Student: The target is the anti-sigma B factor antagonist from Solidesulfovibrio carbinolicus: MNNTNTAVTIALTGDITHANSSQWHERLLAALHDVKGLVVDAADLRMLSSAGLRMLLLLHRTAASRGQLLALASLPAAARDVMSVTGFLQHFAVYDNVEEAQKVLQAQP

The starting nanobody, numbered sequentially along its chain, is: QVQLVETGGGSVQAGDSLTLSCAASERLSSFDTLGWYRQVPGKEREPVAALIVDIDLPNYADSVEGRFTISRDNAKNTMYLRMSSLKPEDTAVYYCAAIRFRRGGSPNYYWGQGTQVTVSS

Folding the sequences together gives this model.
Amino acid sequence: MNNTNTAVTIALTGDITHANSSQWHERLLAALHDVKGLVVDAADLRMLSSAGLRMLLLLHRTAASRGQLLALASLPAAARDVMSVTGFLQHFAVYDNVEEAQKVLQAQP
Amino acid sequence: QVQLVETGGGSVQAGDSLTLSCAASERLSSFDTLGWYRQVPGKEREPVAALIVDIDLPNYADSVEGRFTISRDNAKNTMYLRMSSLKPEDTAVYYCAAIRFRRGGSPNYYWGQGTQVTVSS
């Protein structure tokens, strides 16, 4: 039962590759436990591979099945472009920065 | 030159199924992403389904999840969109696309000419 009023933030950083995507998935999934929602802070994200896209899709499916909110903050232009053309952006609320994302997610009922 | 040709569009009733086909002039494995997009007059073209080729991973718009399936037949250089439980809101021109990602830039898109799908209530 996810009834806390907390929206947590986790930074997604560096290159998200086949070698590290499962560790990122575990970390993000653990952060999603018993929270209202999750803000993924992408300010230091350099590269999002196909494995990274897969990981984000799996995270989206889990959050959706639990009624939890997901947001992306500070997406670099290259990552935003990849997510846009693959249709991933429509799964997320996107904000310029973490502060704005947290403010919106915390305001949700 | 990459050429994509859609077929299978038409008029159907709400609740019906329809399968779109897109034949490519080169091997599908040469692309990073295969996809289907749709456009309602007066609105921007939007993603419907994408297939990330190297890991064979589909991704769908929330509005079609569970109703639409993207697939491919590599031997025929053809990708498909199977649409079930169609709704009037699915009425649009549907485009297939093949996409190559570029480091540091926008993807290269290769588009079909579009096929009309009309869903009546």
């Amino acid at each position: 039962m996810n009834n806390t009023n907390t929206a947590v933030t986790i930074a997604l950083t560096g290159d998200i590759t086949h070698a590290n995507s499962s560790q990122w998935h575990e970390r993000l999934l653990a952060a999603l436990h018993d929270v209202k929602g999750l803000v993924v802070d992408a300010a230091d994200l350099r590269m999002l591979s196909s494995a990274g896209l897969r990981m984000l899709l799996l995270l989206h499916r889990t959050a959706a099945s639990r009624g939890q909110l997901l947001a992306l903050a500070s997406l670099p232009a290259a990552a935003r472009d990849v997510m846009s053309v693959t249709g991933f952006l429509q799964h997320f609320a996107v904000y310029d920065n973490v502060e704005e994302a947290q403010k919106v997610l915390q305001a949700q009922p | 030159q990459v050429q994509l040709v859609e077929t299978g569009g038409g008029s159907v009733q709400a609740g019906d199924s329809l399968t779109l086909s897109c034949a490519a002039s080169e091997r599908l494995s040469s692309f990073d992403t295969l996809g289907w997009y749709r456009q309602v007059p007066g609105k921007e073209r939007e993603p419907v389904a994408a297939l990330i080729v190297d890991i064979d991973l589909p991704n769908y718009a929330d509005s079609v999840e569970g109703r639409f399936t993207i697939s491919r037949d590599n031997a025929k250089n053809t990708m498909y969109l199977r649409m079930s439980s169609l709704k009037p809101e699915d009425t649009a021109v549907y485009y297939c696309a093949a996409i190559r990602f570029r480091r540091g830039g926008s993807p290269n898109y290769y588009w079909g000419q579009g096929t009309q799908v009309t869903v009546s209530s």

How does it sit?

Tutor: Every structure and binding effect here is a computed estimate, not a measurement. In CDR2, Ile52, Asp54, Ile55 and Leu57 meet the target's helical stretch from Ser50 to Leu57, while Asn59 hydrogen-bonds to target His91 and the Thr86 backbone. CDR3's Phe101 and Tyr109 cover target Val82, Val85 and Thr86, and framework Tyr37 and Pro47 reach target Val85 and Gly87.

Student: With that as the baseline, how does the nanobody mutation Asp54Ser change affinity?

Tutor: It probably lowers it. Asp54 hydrogen-bonds to target Ser50, and serine may be too short to substitute, though the mutant can't be placed reliably.

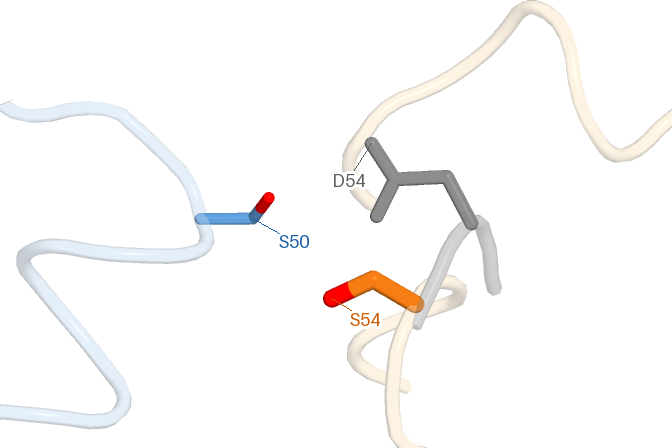
Asp54Ser beside target Ser50, with the old side chain gray, the new one orange and the target blue. The close-ups each come from a single predicted structure, whose polar contacts are dashed; the text counts only contacts that most of the models share.

Student: What does Thr33Ala do to the interaction?

Tutor: It's predicted to tighten it, so this becomes the baseline. Either CDR1 residue only grazes target Thr86, but nanobody Ile52 gains packing there, and new hydrogen bonds join the Tyr60 backbone and Ser106 to target Gln90 and Asp81. A smaller residue may let its neighbors settle closer.

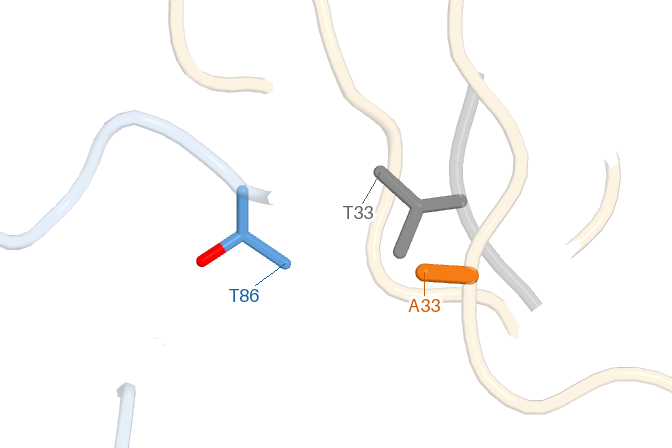
Thr33Ala beside target Thr86.

Student: Leu57Ile: keep or toss?

Tutor: Toss; predicted binding worsens. Leucine touches the target's Arg54, Leu57 and Phe88, whereas isoleucine, branching nearer the backbone, reaches only Arg54.

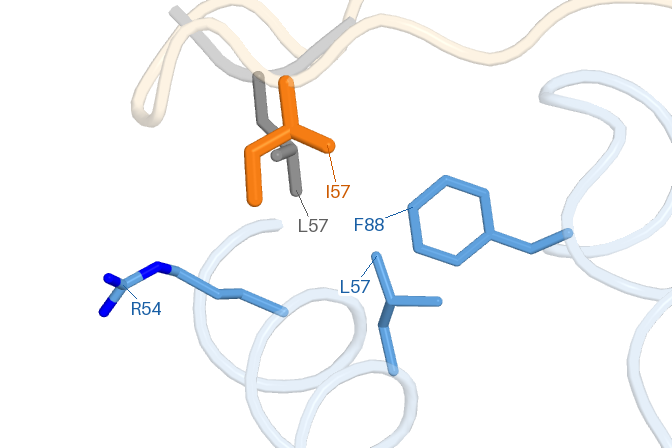
Leu57Ile with target Arg54, Leu57 and Phe88.

Student: Any binding penalty from Ile52Arg?

Tutor: Yes, a large one is predicted. Ile52 lies against target Ser50, Thr86 and Phe88. The mutant has no dependable placement, but a long, charged chain plausibly fits that partly greasy site poorly.

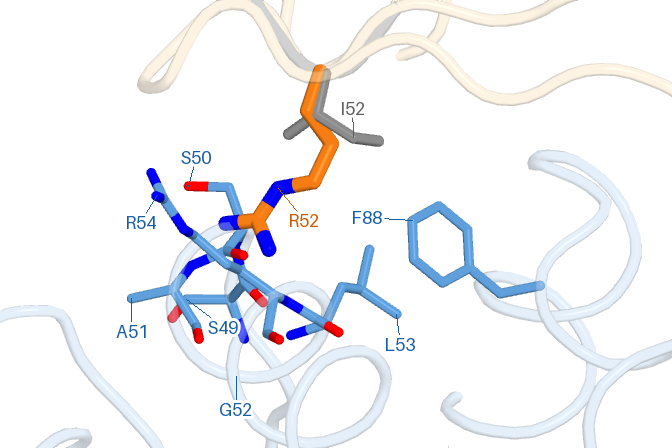
Ile52Arg laid onto the baseline's pose, near target Ser50, Leu53 and Phe88.

Student: How would Ile52Leu change the interaction?

Tutor: It's expected to strengthen it, and is carried forward. Leucine keeps isoleucine's partners and adds target Leu53, which nanobody Phe101 releases. Its shape apparently suits this patch better.

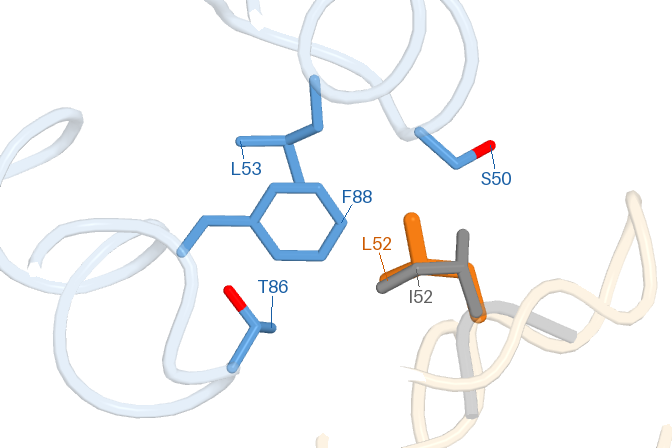
Ile52Leu with target Ser50, Leu53, Thr86 and Phe88.

Student: Assume Phe101Met + Gly105Leu were introduced. Is binding predicted to drop?

Tutor: Yes, it's predicted to drop. Methionine keeps target Val82 but trades Thr86 for Ser49, and nanobody Pro107 leaves target Asp81. Position 105, also in CDR3, only skims target Ala78 either way. This pair can't tell us which mutation is responsible.

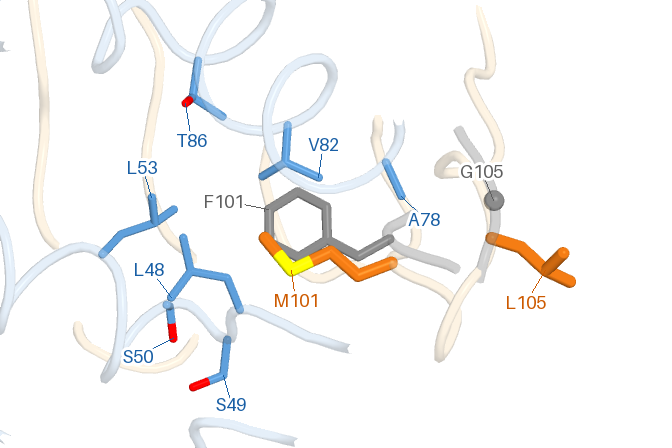
Phe101Met + Gly105Leu with target Ser49, Ala78, Val82 and Thr86.

Student: How does Phe101Ser change affinity?

Tutor: It probably lowers it sharply. No trustworthy bound arrangement emerges, but small, polar serine presumably can't replace a ring covering target Val82 and Thr86.

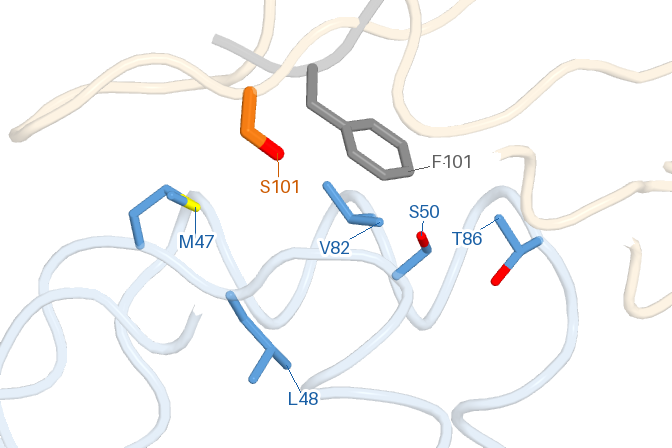
Phe101Ser near target Val82 and Thr86.

Student: Say what Phe101Gln + Gly105Asp does to the interaction.

Tutor: It loosens the modelled interaction. Glutamine keeps target Val82 and hydrogen-bonds to the Leu48 backbone but loses Thr86, while Asp105 hardly meets target Ala78. Despite gains elsewhere, the bonds to target Gln90 and Asp81 disappear. New polar contacts needn't repay what is lost.

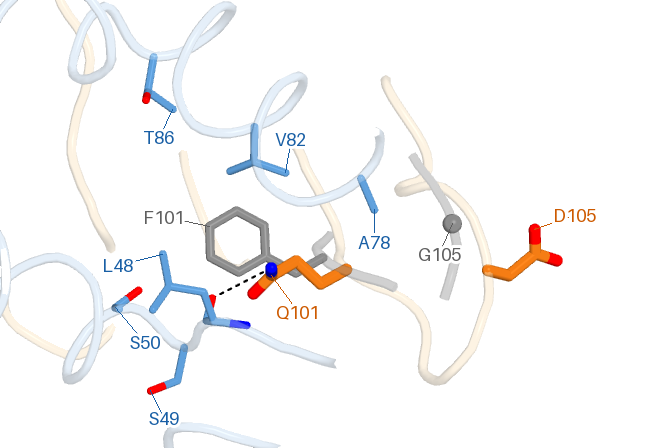
Phe101Gln + Gly105Asp with target Leu48, Ala78, Val82 and Thr86.

Student: Keep or toss Tyr109Val?

Tutor: Keep; predicted binding improves, giving a new baseline. Both residues rest on target Val85, and nanobody Leu52 loses target Thr86, so the contacts don't explain the gain.

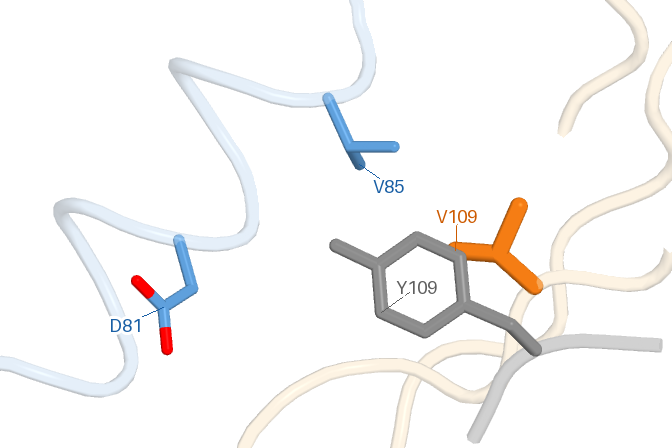
Tyr109Val with target Asp81 and Val85.

Student: Any penalty from Ile55Val?

Tutor: None is predicted, and no bonus either, so Ile55 stays. Valine still touches target Ser50 and Arg54, suggesting the extra carbon is dispensable. Nanobody Asp54 loses its bond to target Ser50, while Phe101 picks up target Ser49.

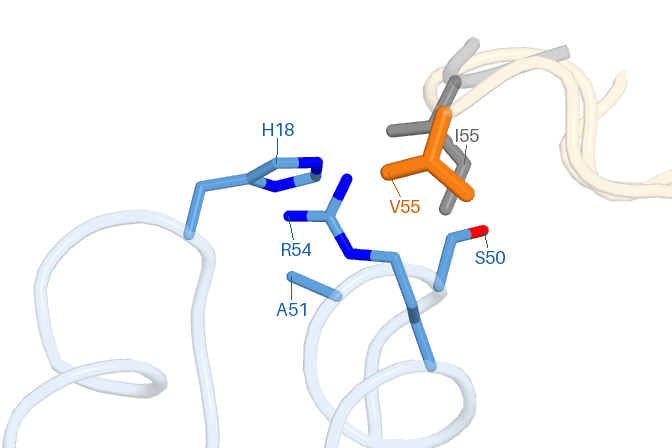
Ile55Val with target Ser50 and Arg54.

Student: How would Phe101Thr change the interaction?

Tutor: It's expected to weaken it. In this baseline the ring spans target Leu53, Val82 and Thr86. Threonine scarcely reaches Val82, probably leaving that nonpolar surface poorly covered.

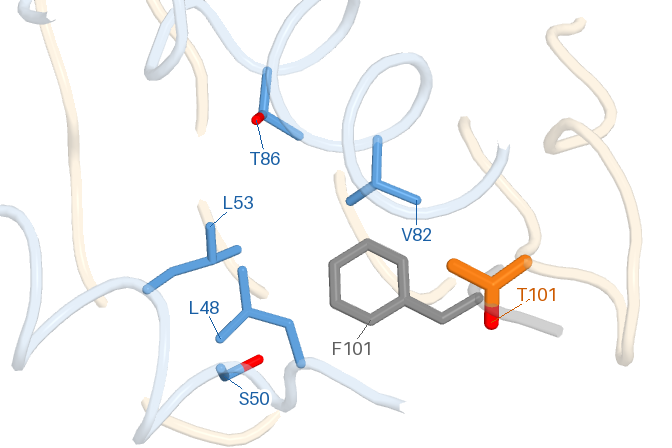
Phe101Thr with target Leu53, Val82 and Thr86.

Student: Suppose Ile99Arg were introduced. Would binding drop?

Tutor: Yes, it's predicted to drop steeply. Either CDR3 residue contacts target Val85, but nanobody Val109 loses that contact and Pro47 leaves target Gly87. Although nanobody Leu57 gains target Phe88, a bulky charge seems to disrupt the packing around Val85.

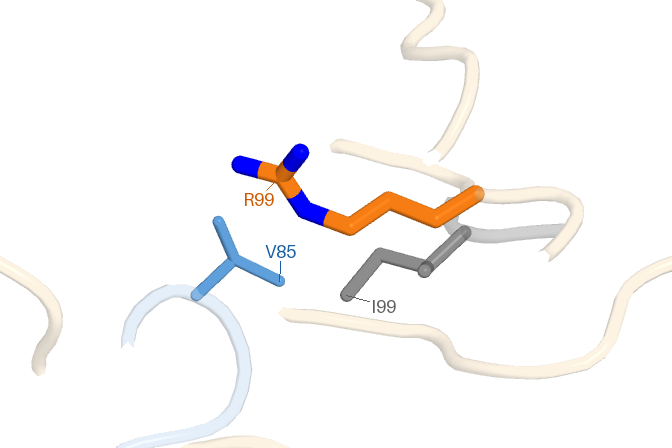
Ile99Arg beside target Val85.

Student: How does Phe101Met alone change affinity?

Tutor: It probably lowers it. Methionine retains target Val82 but gives up Leu53 and Thr86, even as nanobody Pro107 gains target Val85. Being hydrophobic seems insufficient without the ring's broad face.

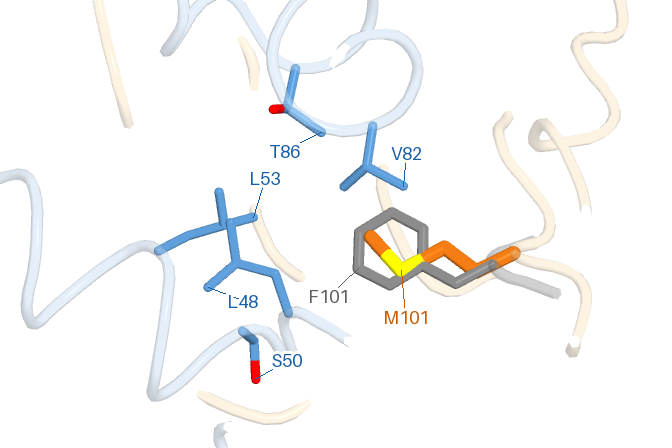
Phe101Met with target Leu53, Val82 and Thr86.

Student: What does Phe101Tyr do to the interaction?

Tutor: Nothing notable; it's predicted to hold, and Phe101 stays. Tyrosine also keeps only target Val82, while nanobody Leu52 regains target Thr86. Its own contacts don't explain why it outperforms methionine, but the aromatic ring may matter.

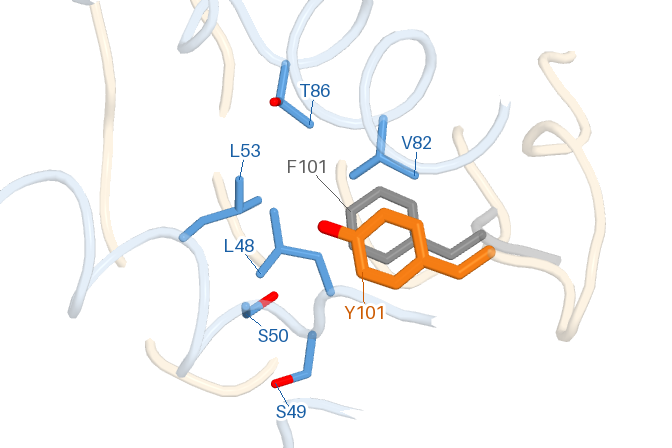
Phe101Tyr with target Leu53, Val82 and Thr86.

Student: Ala33Tyr: keep or toss?

Tutor: Toss; computed binding worsens greatly. Where alanine only brushes target Thr86, tyrosine presses on it and hydrogen-bonds to its backbone. But nanobody Ala50 loses that residue, and Leu52 and Ile55 lose target Ser50. The ring probably crowds CDR2 out of position.

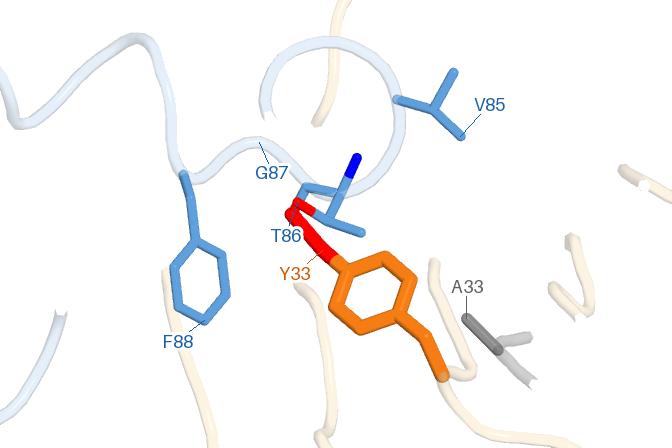
Ala33Tyr with target Val85, Thr86, Gly87 and Phe88.

Student: Any binding penalty from Asp32Asn + Gly105Arg?

Tutor: None; it's a predicted bonus, and both join the baseline. CDR1's position 32 loses its faint contact with target Ser50, and position 105 still just skims target Ala78. The pair makes the nanobody more positive, but the contacts offer no explanation, and neither mutation can be credited alone.

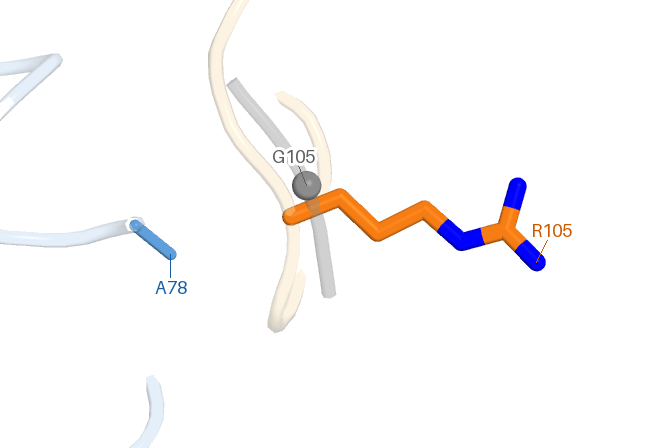
Gly105Arg beside target Ala78.

Student: How would Leu52Val change the interaction?

Tutor: It's expected to weaken it. Valine keeps target Ser50 and Phe88 but misses Leu53, supporting the idea that leucine's reach matters.

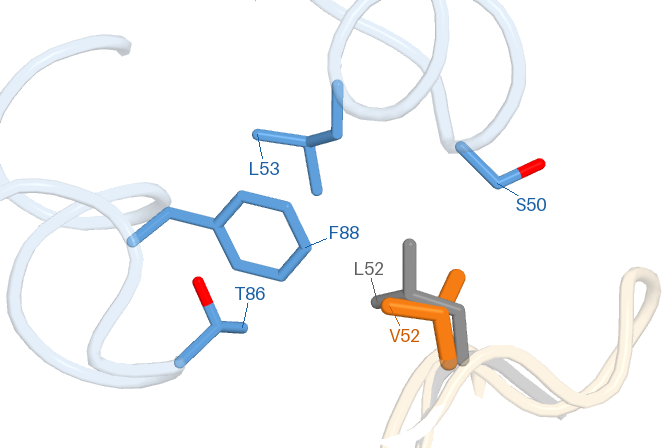
Leu52Val with target Ser50, Leu53, Thr86 and Phe88.

Student: Assume Arg103Asp + Val109Trp were introduced. Would binding drop?

Tutor: Yes, it's predicted to drop. CDR3's Arg103 forms a salt bridge with target Asp15 and touches Met47, despite the target's like-charged Arg46 nearby. Aspartate makes no lasting contact. Tryptophan still meets target Val85, but nanobody Tyr37 stops packing there. Either change could be responsible.

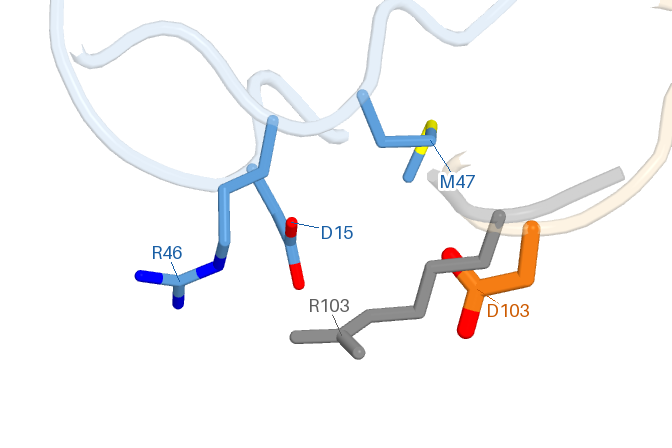
Arg103Asp with target Asp15, Arg46 and Met47.

Student: Which design comes out best overall?

Tutor: The one carrying Asp32Asn + Thr33Ala + Ile52Leu + Gly105Arg + Tyr109Val, predicted to bind far better than the start, with a confidently modelled interface: QVQLVETGGGSVQAGDSLTLSCAASERLSSFNALGWYRQVPGKEREPVAALLVDIDLPNYADSVEGRFTISRDNAKNTMYLRMSSLKPEDTAVYYCAAIRFRRGRSPNVYWGQGTQVTVSS

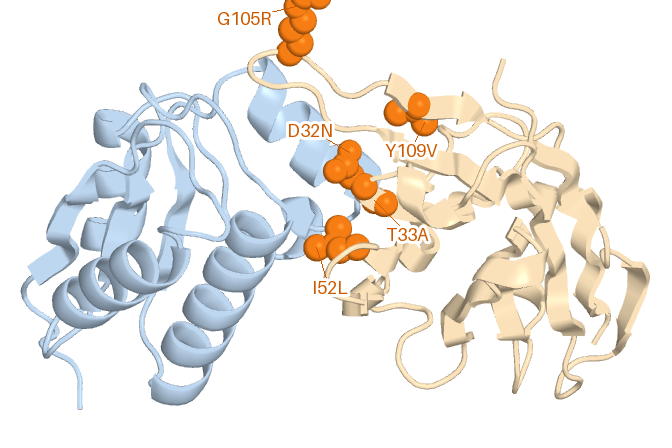
The final complex, with the target pale blue, the nanobody pale orange and the side chains that differ from the start as orange spheres.

Student: So what does this target want from a binder?

Tutor: The predictions favor well-fitted nonpolar cover over target Leu53, Val82, Val85, Thr86 and Phe88. On the nanobody, that means leucine at 52, an aromatic ring at 101, isoleucine at 99 and valine at 109, with a small residue at 33. Against target Arg54, they favor leucine at 57 and accept isoleucine or valine at 55.

Around that core, the favored design keeps polar links from nanobody Asp54, Asn59, Arg103 and Ser106 to target Ser50, His91, Asp15 and Asp81, respectively. Asn32 and Arg105 are supported only as a pair. The predictions argue against arginine at 52 or 99, a bulky ring at 33, serine at 54, and giving up the ring at 101.